The starting design was a 66-residue minibinder directed at an SDR family NAD(P)-dependent oxidoreductase from Actinomycetes, possibly a single domain of that protein. Its first strand paired with a target strand, while its helix lay against a neighbouring, largely hydrophobic surface. All structures and binding effects described here were predicted by computation, not measured.

Target sequence: MTDAGWPPSGTVLITGGTGALGSEVARWLAGRGVPHLVLTSRTGVAPDGLVEELATLGARVTVAACDVADRDALARVLADVPVDVPLTGIVHAAGLDAPQLLDDVTPQEFSSVLRAKVDGTVHLDELTEGLPLQLFVVF

Starting design: MMAYVRIQDDNGHRYSLIFTMDEEEKVATIELFDDDGEELKTVTQDMVFDSDLEMFLFQLDRFALN

Folding the sequences together gives this model.
């Protein structure tokens, strides 16, 4: 029997994967043997040492700049997943690091947080419809 | 913390789970649904970790491996 169950056997995309919650999930998945992690953030910049740490755990790492509210940008990230490690998992963690926006919120800042969480979930669900994903997590 | 999870087990069956970690009550709840959206069961247990994320990953690992 192939290893089609747990852990996910190909690429896991972690939106917000360079943030506090997303990077912890990335470490956990890499330690479980996930072969490729795609981490997105709006800037495409990972904290110092994160990529090296994940590589030490055995995962290939791609960091991509992507606003998850932008459906076309998400589609491009998904399309760039290498054929040898097809997409098998989604972790949507973008939008969880905005508690300061709730304290000093402007209407525009509040809308931006909601778009990352809500629209990003809808886009990911639509763009992966019909794919045999082993894991789909929304925080 | 609250998390929605869809997984496919080794037999090809698909499930949805809702995880809720209540820090005030120190309780973690898992609600399990089949692929038609029918609730199959609810499990509630005391949190054994201080971190919501650590508790979530612990439960996910146990559920996904079994």
């Amino acid at each position: 029997m192939t290893d089609a169950g747990w852990p996910p056997s190909g690429t896991v995309l972690i939106t917000g994967g360079t943030g506090a919650l997303g990077s912890e999930v990335a470490r956990w998945l890499a330690g479980r043997g996930v072969p490729h992690l795609v981490l997105t953030s709006r800037t495409g910049v990972a904290p110092d040492g994160l990529v090296e740490e994940l590589a030490t755990l055995g995962a290939r790492v791609t960091v991509a700049a992507c606003d998850v509210a932008d459906r076309d940008a998400l589609a491009r990230v998904l399309a760039d997943v290498p054929v040898d490690v097809p997409l098998t998992g989604i972790v949507h963690a973008a939008g969880l690091d905005a508690p300061q926006l709730l304290d000093d919120v402007t209407p525009q800042e509040f809308s931006s947080v909601l778009r990352a969480k809500v629209d990003g979930t809808v886009h990911l669900d639509e763009l992966t419809e019909g794919l045999p994903l082993q894991l789909f997590v929304v925080f | 913390m609250m998390a929605y999870v869809r997984i496919q087990d080794d037999n090809g069956h698909r499930y949805s789970l809702i995880f809720t970690m209540d820090e005030e009550e120190k309780v973690a709840t898992i609600e399990l649904f089949d692929d038609d959206g029918e609730e199959l069961k609810t499990v509630t247990q005391d949190m054994v970790f201080d971190s919501d994320l650590e508790m979530f990953l612990f439960q996910l690992d146990r559920f996904a491996l079994n």

Residues belong to the binder unless labelled as the target's. Y4, R6 and Q8 formed backbone hydrogen bonds with target V138, F136 and Q134, respectively. Along the helix, L53, F56, L57, L60, D61 and A64 covered a surface running from target F139 to target W28 and W6. The starting design served as the first lead.

The first design carried Y4E, replacing a tyrosine whose side chain rested on target V138. The mutation was predicted to be tolerated, with about no change, and was not kept. Glutamate lost the packing but retained the backbone hydrogen bond, suggesting that the main chain mattered more here than the ring.

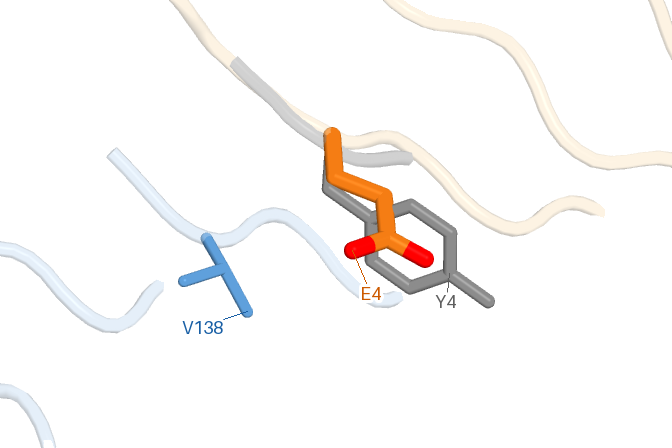
Y4E beside target V138, with the old side chain gray, the new one orange and target residues blue. Throughout, dashed lines are the polar contacts of just the one model drawn; the text counts only contacts that most of the models share.

M2H altered a first-strand residue that only grazed target V138 and F139. Predicted binding stayed about the same, and the lead was unchanged. Histidine made equally little contact, as expected of a peripheral position.

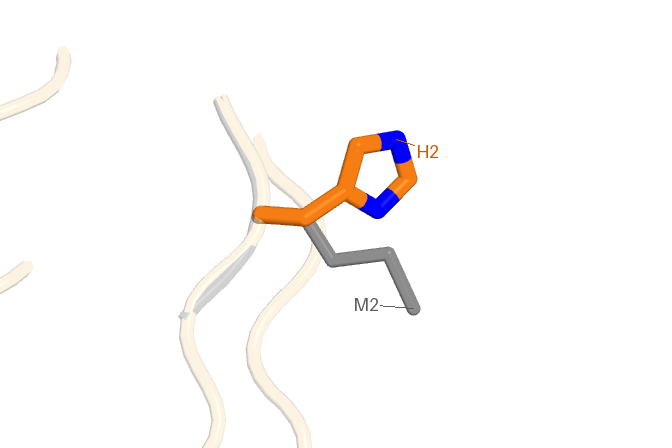
M2H, with no target residue near enough to draw.

F56Y added a hydroxyl to the helix ring lying against target V137 and F139. This was predicted to be severely damaging and was discarded. No reliable binding pose emerged, possibly because the snug nonpolar site offered the hydroxyl neither room nor a hydrogen-bond partner.

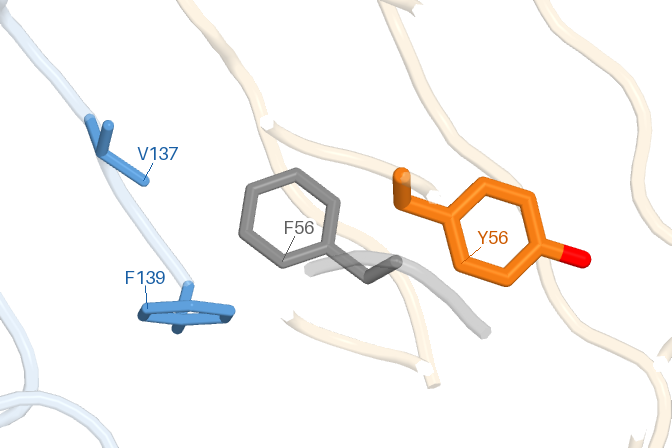
F56Y with target V137 and F139.

L65N replaced a leucine just beyond the helix that touched target W6. The prediction was advantageous, and this design became the current lead. Asparagine still touched target W6, while L60 lost contact with target W28. These contacts did not explain the gain, although a polar residue may suit a partly exposed helix end.

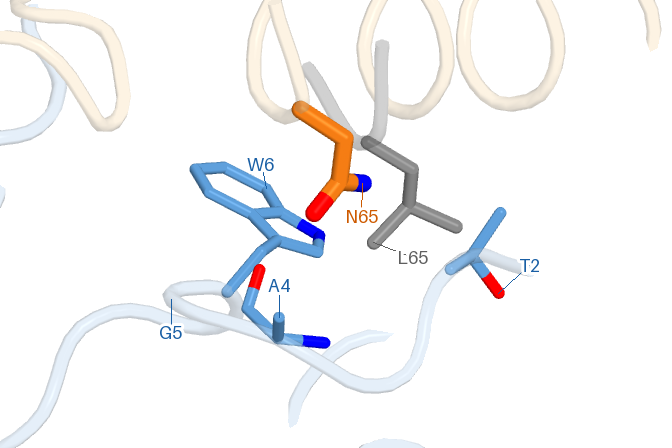
L65N with target T2, A4, G5 and W6.

In the next design, L57P changed the helix residue that leaned on target W28. Proline was predicted to be highly damaging and was not adopted. The binder could not be placed with confidence. Proline lacks the backbone NH needed within a helix, so it probably distorted this one as well as removing the leucine's packing.

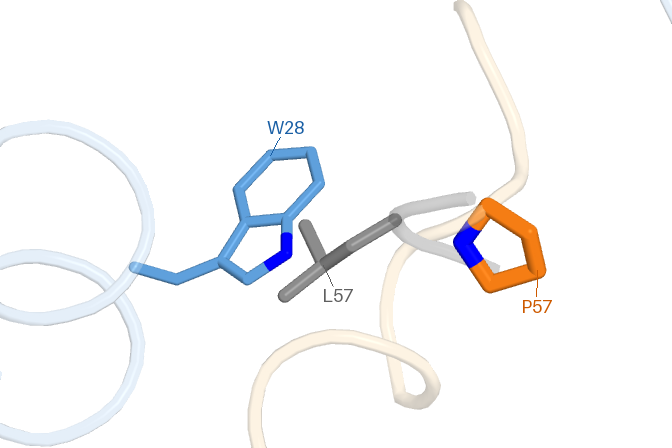
L57P beside target W28.

Y4E was then tried in the lead containing N65, where the tyrosine still packed and paired with target V138. It was predicted to be tolerated, without a clear gain, and the tyrosine stayed. Only the backbone bond remained at this position. Elsewhere, I7 gained contact with target W6 and L135, L60 regained target W28, and N65 left target W6, with no evident net effect.

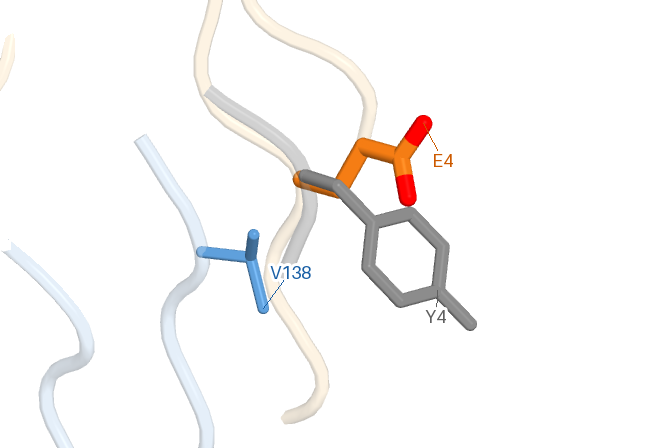
Y4E beside target V138 in the N65 background.

A3D+L53E+A64V changed three contacts at once: A3 touched target F139, L53 touched target L21, E24 and F139, and A64 touched target W6. The combination was predicted to be very damaging and was dropped. It gave no dependable pose. Two new carboxylates near target F139, one also close to target E24, could have brought desolvation costs and charge repulsion, but no single mutation could be blamed.

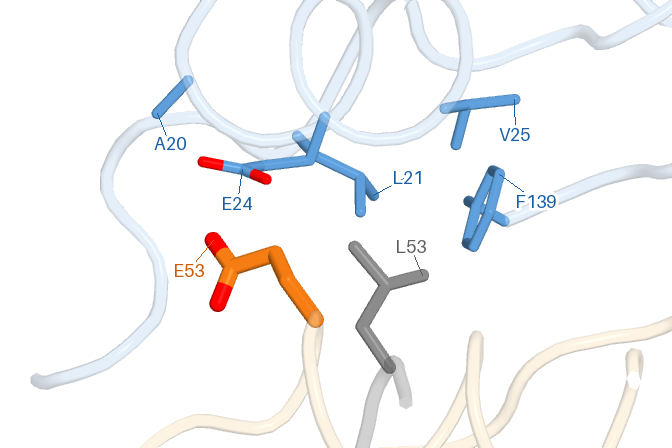
L53E with target A20, L21, E24, V25 and F139.

Q8V changed a strand residue that held target Q134 through a backbone hydrogen bond. Valine was predicted to be advantageous and joined N65 in the current lead. It kept that bond and added packing on target Q134, while I7 came against target W6 and L135 and N65 lost target W6. Beta-branched residues favor extended backbones, so valine may have steadied this end of the paired strand.

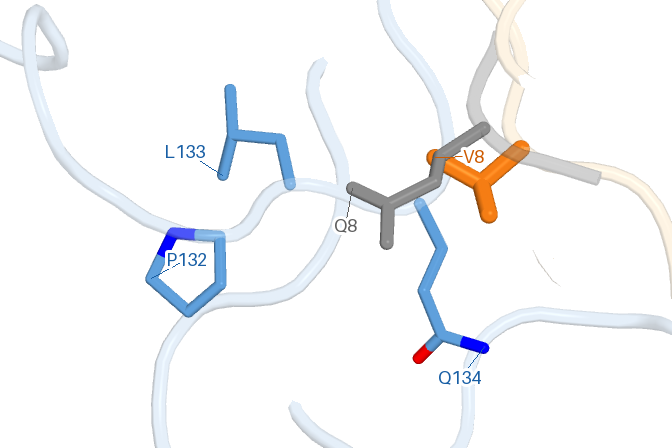
Q8V with target P132, L133 and Q134.

Y4V+V5Y+F56I involved the backbone partner of target V138, the valine resting on target V137, and the ring against target V137 and F139. Together they were predicted to be strongly damaging, and none was retained. No convincing pose was found. Enlarging position 5 while reshaping position 56 may have spoiled their shared fit around target V137, although the effects were not separated.

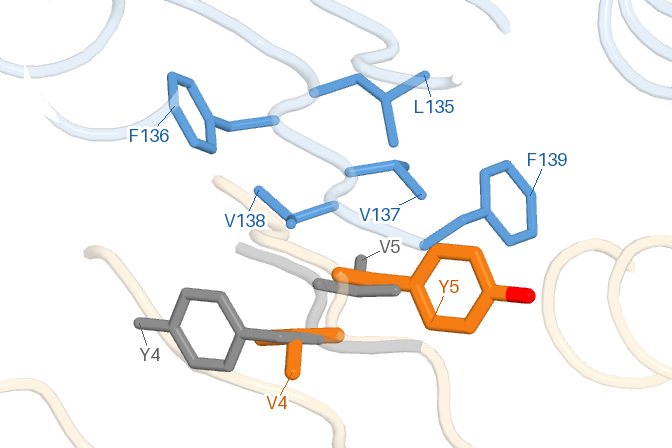
V5Y and Y4V overlaid on the lead's pose, with target L135, F136, V137, V138 and F139.

Y4E+D9N+D10I combined a change opposite target V138 with mutations of D9, which had no stable target contact, and D10, a loop residue that brushed target G5 and W6. The predicted effect was severely damaging, so the lead stood. The complex had no trustworthy pose. Since Y4E had been tolerated alone, suspicion fell on the two aspartate replacements.

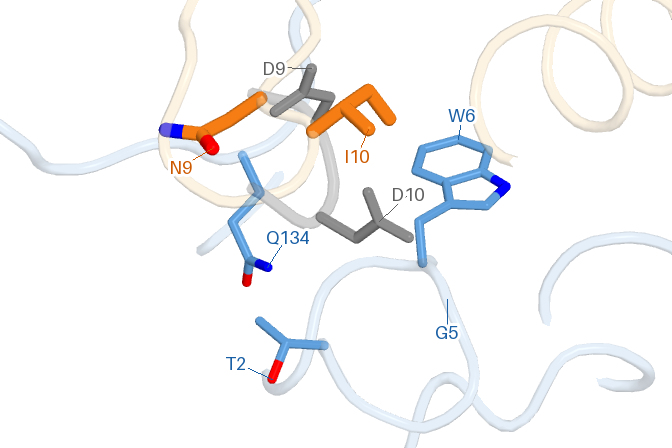
D9N and D10I overlaid on the lead's pose, with target T2, G5, W6 and Q134.

D10I was next made alone, at the same loop position skirting target G5 and W6. It too was predicted to be highly damaging and was rejected. A reliable pose was again absent, so this mutation could account for the preceding result. The faint contacts did not explain such a loss. Aspartate often stabilizes turns, and isoleucine may have disfavored the one following the first strand.

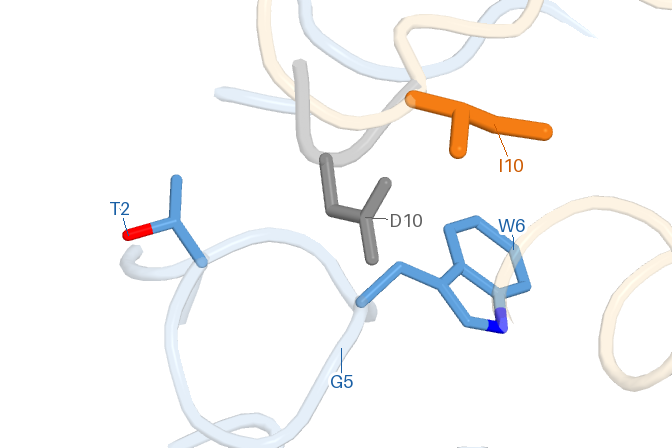
D10I overlaid on the lead's pose, with target T2, G5 and W6.

A3L+R6M+V8S spanned the first strand. A3 touched target F139, R6 formed a salt bridge with target D125 and paired and packed with target F136, and V8 paired and packed with target Q134. The set was predicted to be very damaging and was abandoned. Its placement on the target was uncertain. Loss of the salt bridge, crowding at position 3 and serine's weaker strand preference were all plausible contributors.

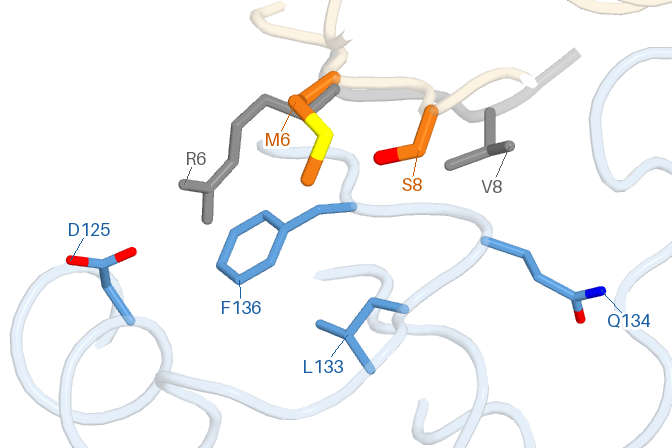
R6M and V8S with target D125, L133, Q134 and F136.

L60Y put an aromatic ring in place of the helix leucine contacting target W6 and L135. A strongly damaging effect was predicted, and leucine was kept. Tyrosine reached both residues and target W28, but the binder shifted. Although Y4 regained packing on target V138, I7 lost target W6 and L135, and V8 lost its backbone bond to target Q134. The larger ring apparently wedged that end of the strand away.

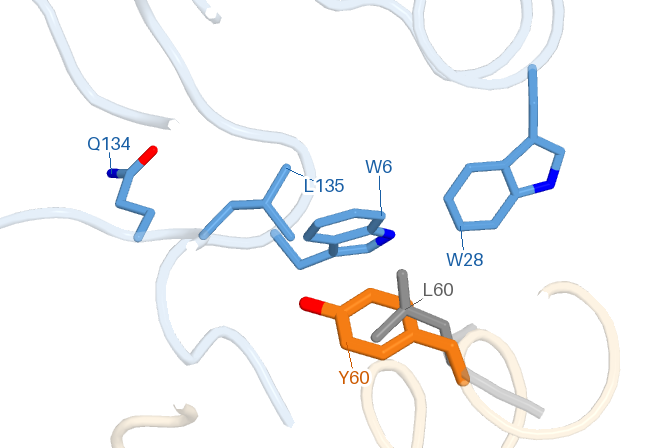
L60Y with target W6, W28, Q134 and L135.

D61E lengthened a helix residue that hydrogen-bonded to target W6, touched target W28 and formed a salt bridge with target R32. The predictions showed it to be tolerated, about level with the current lead, which remained in place. Glutamate preserved all these interactions and also packed on target R32, suggesting that either acid could serve.

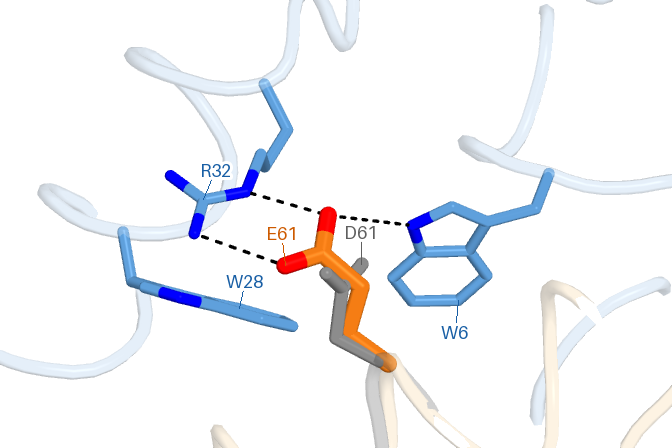
D61E with target W6, W28 and R32.

D9N+H13D+T20D changed one residue in the first strand and two in the second, none in steady contact with the target. This design was predicted to be advantageous and became the current lead. N9 formed a backbone hydrogen bond with target G5, whereas D13 and D20 made no lasting contact. L53 lost a contact with target V25, and L60 lost those with target W6 and L135. The added bond may have helped, but the gain could not be assigned to one mutation.

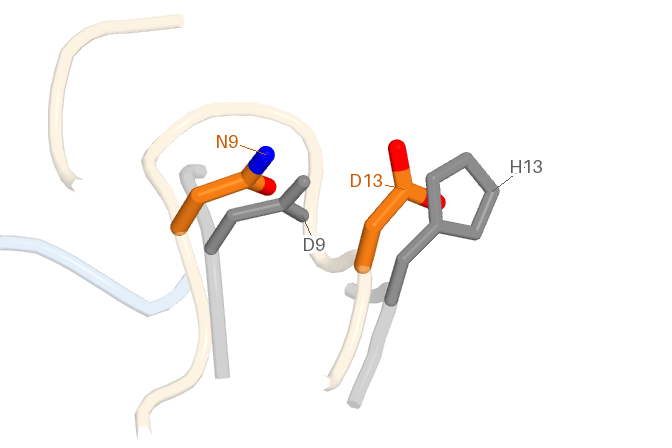
D9N and H13D, with no target residue near enough to draw.

V27T altered a third-strand residue with no persistent target contact. It was predicted to be tolerated, making essentially no difference, and was not carried forward. Threonine, similar in shape to valine, likewise stayed clear of the target.

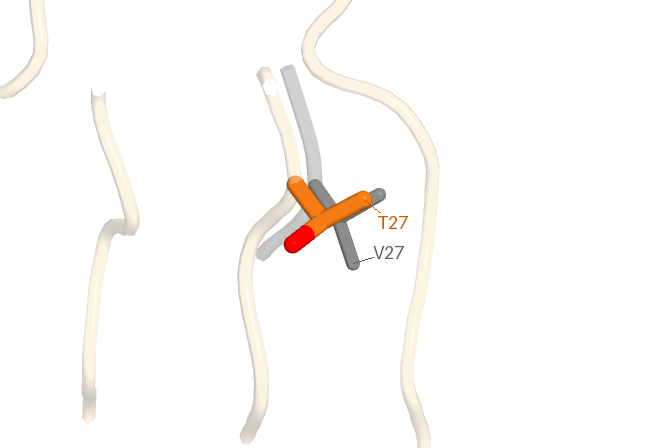
V27T, with no target residue near enough to draw.

The best design overall carried Q8V+D9N+H13D+T20D+L65N. It had a confidently modelled interface and was predicted to bind far better than the starting design.

Final design: MMAYVRIVNDNGDRYSLIFDMDEEEKVATIELFDDDGEELKTVTQDMVFDSDLEMFLFQLDRFANN

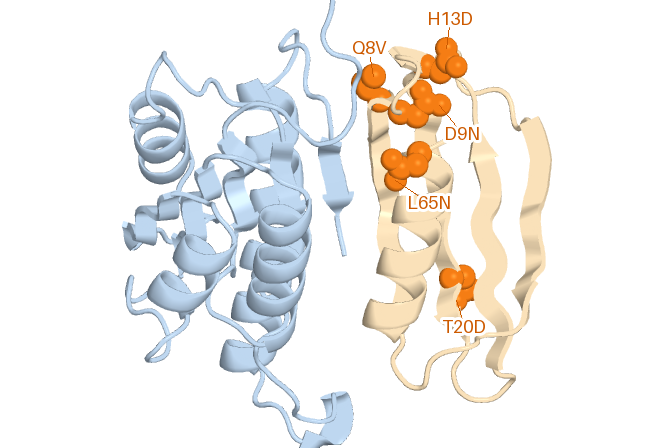
The final complex, with the target pale blue, the binder pale orange and side chains differing from the start shown as orange spheres.

For this target, the predictions favored a strand whose backbone paired with target V138, F136 and Q134 through positions 4, 6 and 8, and reached target G5 through N9. Valine was preferred to glutamine at position 8, while positions 2 and 4 each accepted a polar replacement. The best design kept a small A3 against target F139, nonpolar V5 against target V137, I7 against target W6 and L135, and positively charged R6 opposite target D125, although none of these was varied alone.

On the helix, the predictions favored phenylalanine at position 56 against target V137 and F139, leucines at 57 and 60 against target W28, either acid at 61 facing target R32, and asparagine over leucine at 65. L53 and A64 remained as nonpolar contacts at either end. They argued against tyrosine at 56 or 60, proline at 57 and isoleucine in place of loop residue D10, and, less conclusively, against acids beside target F139 and E24.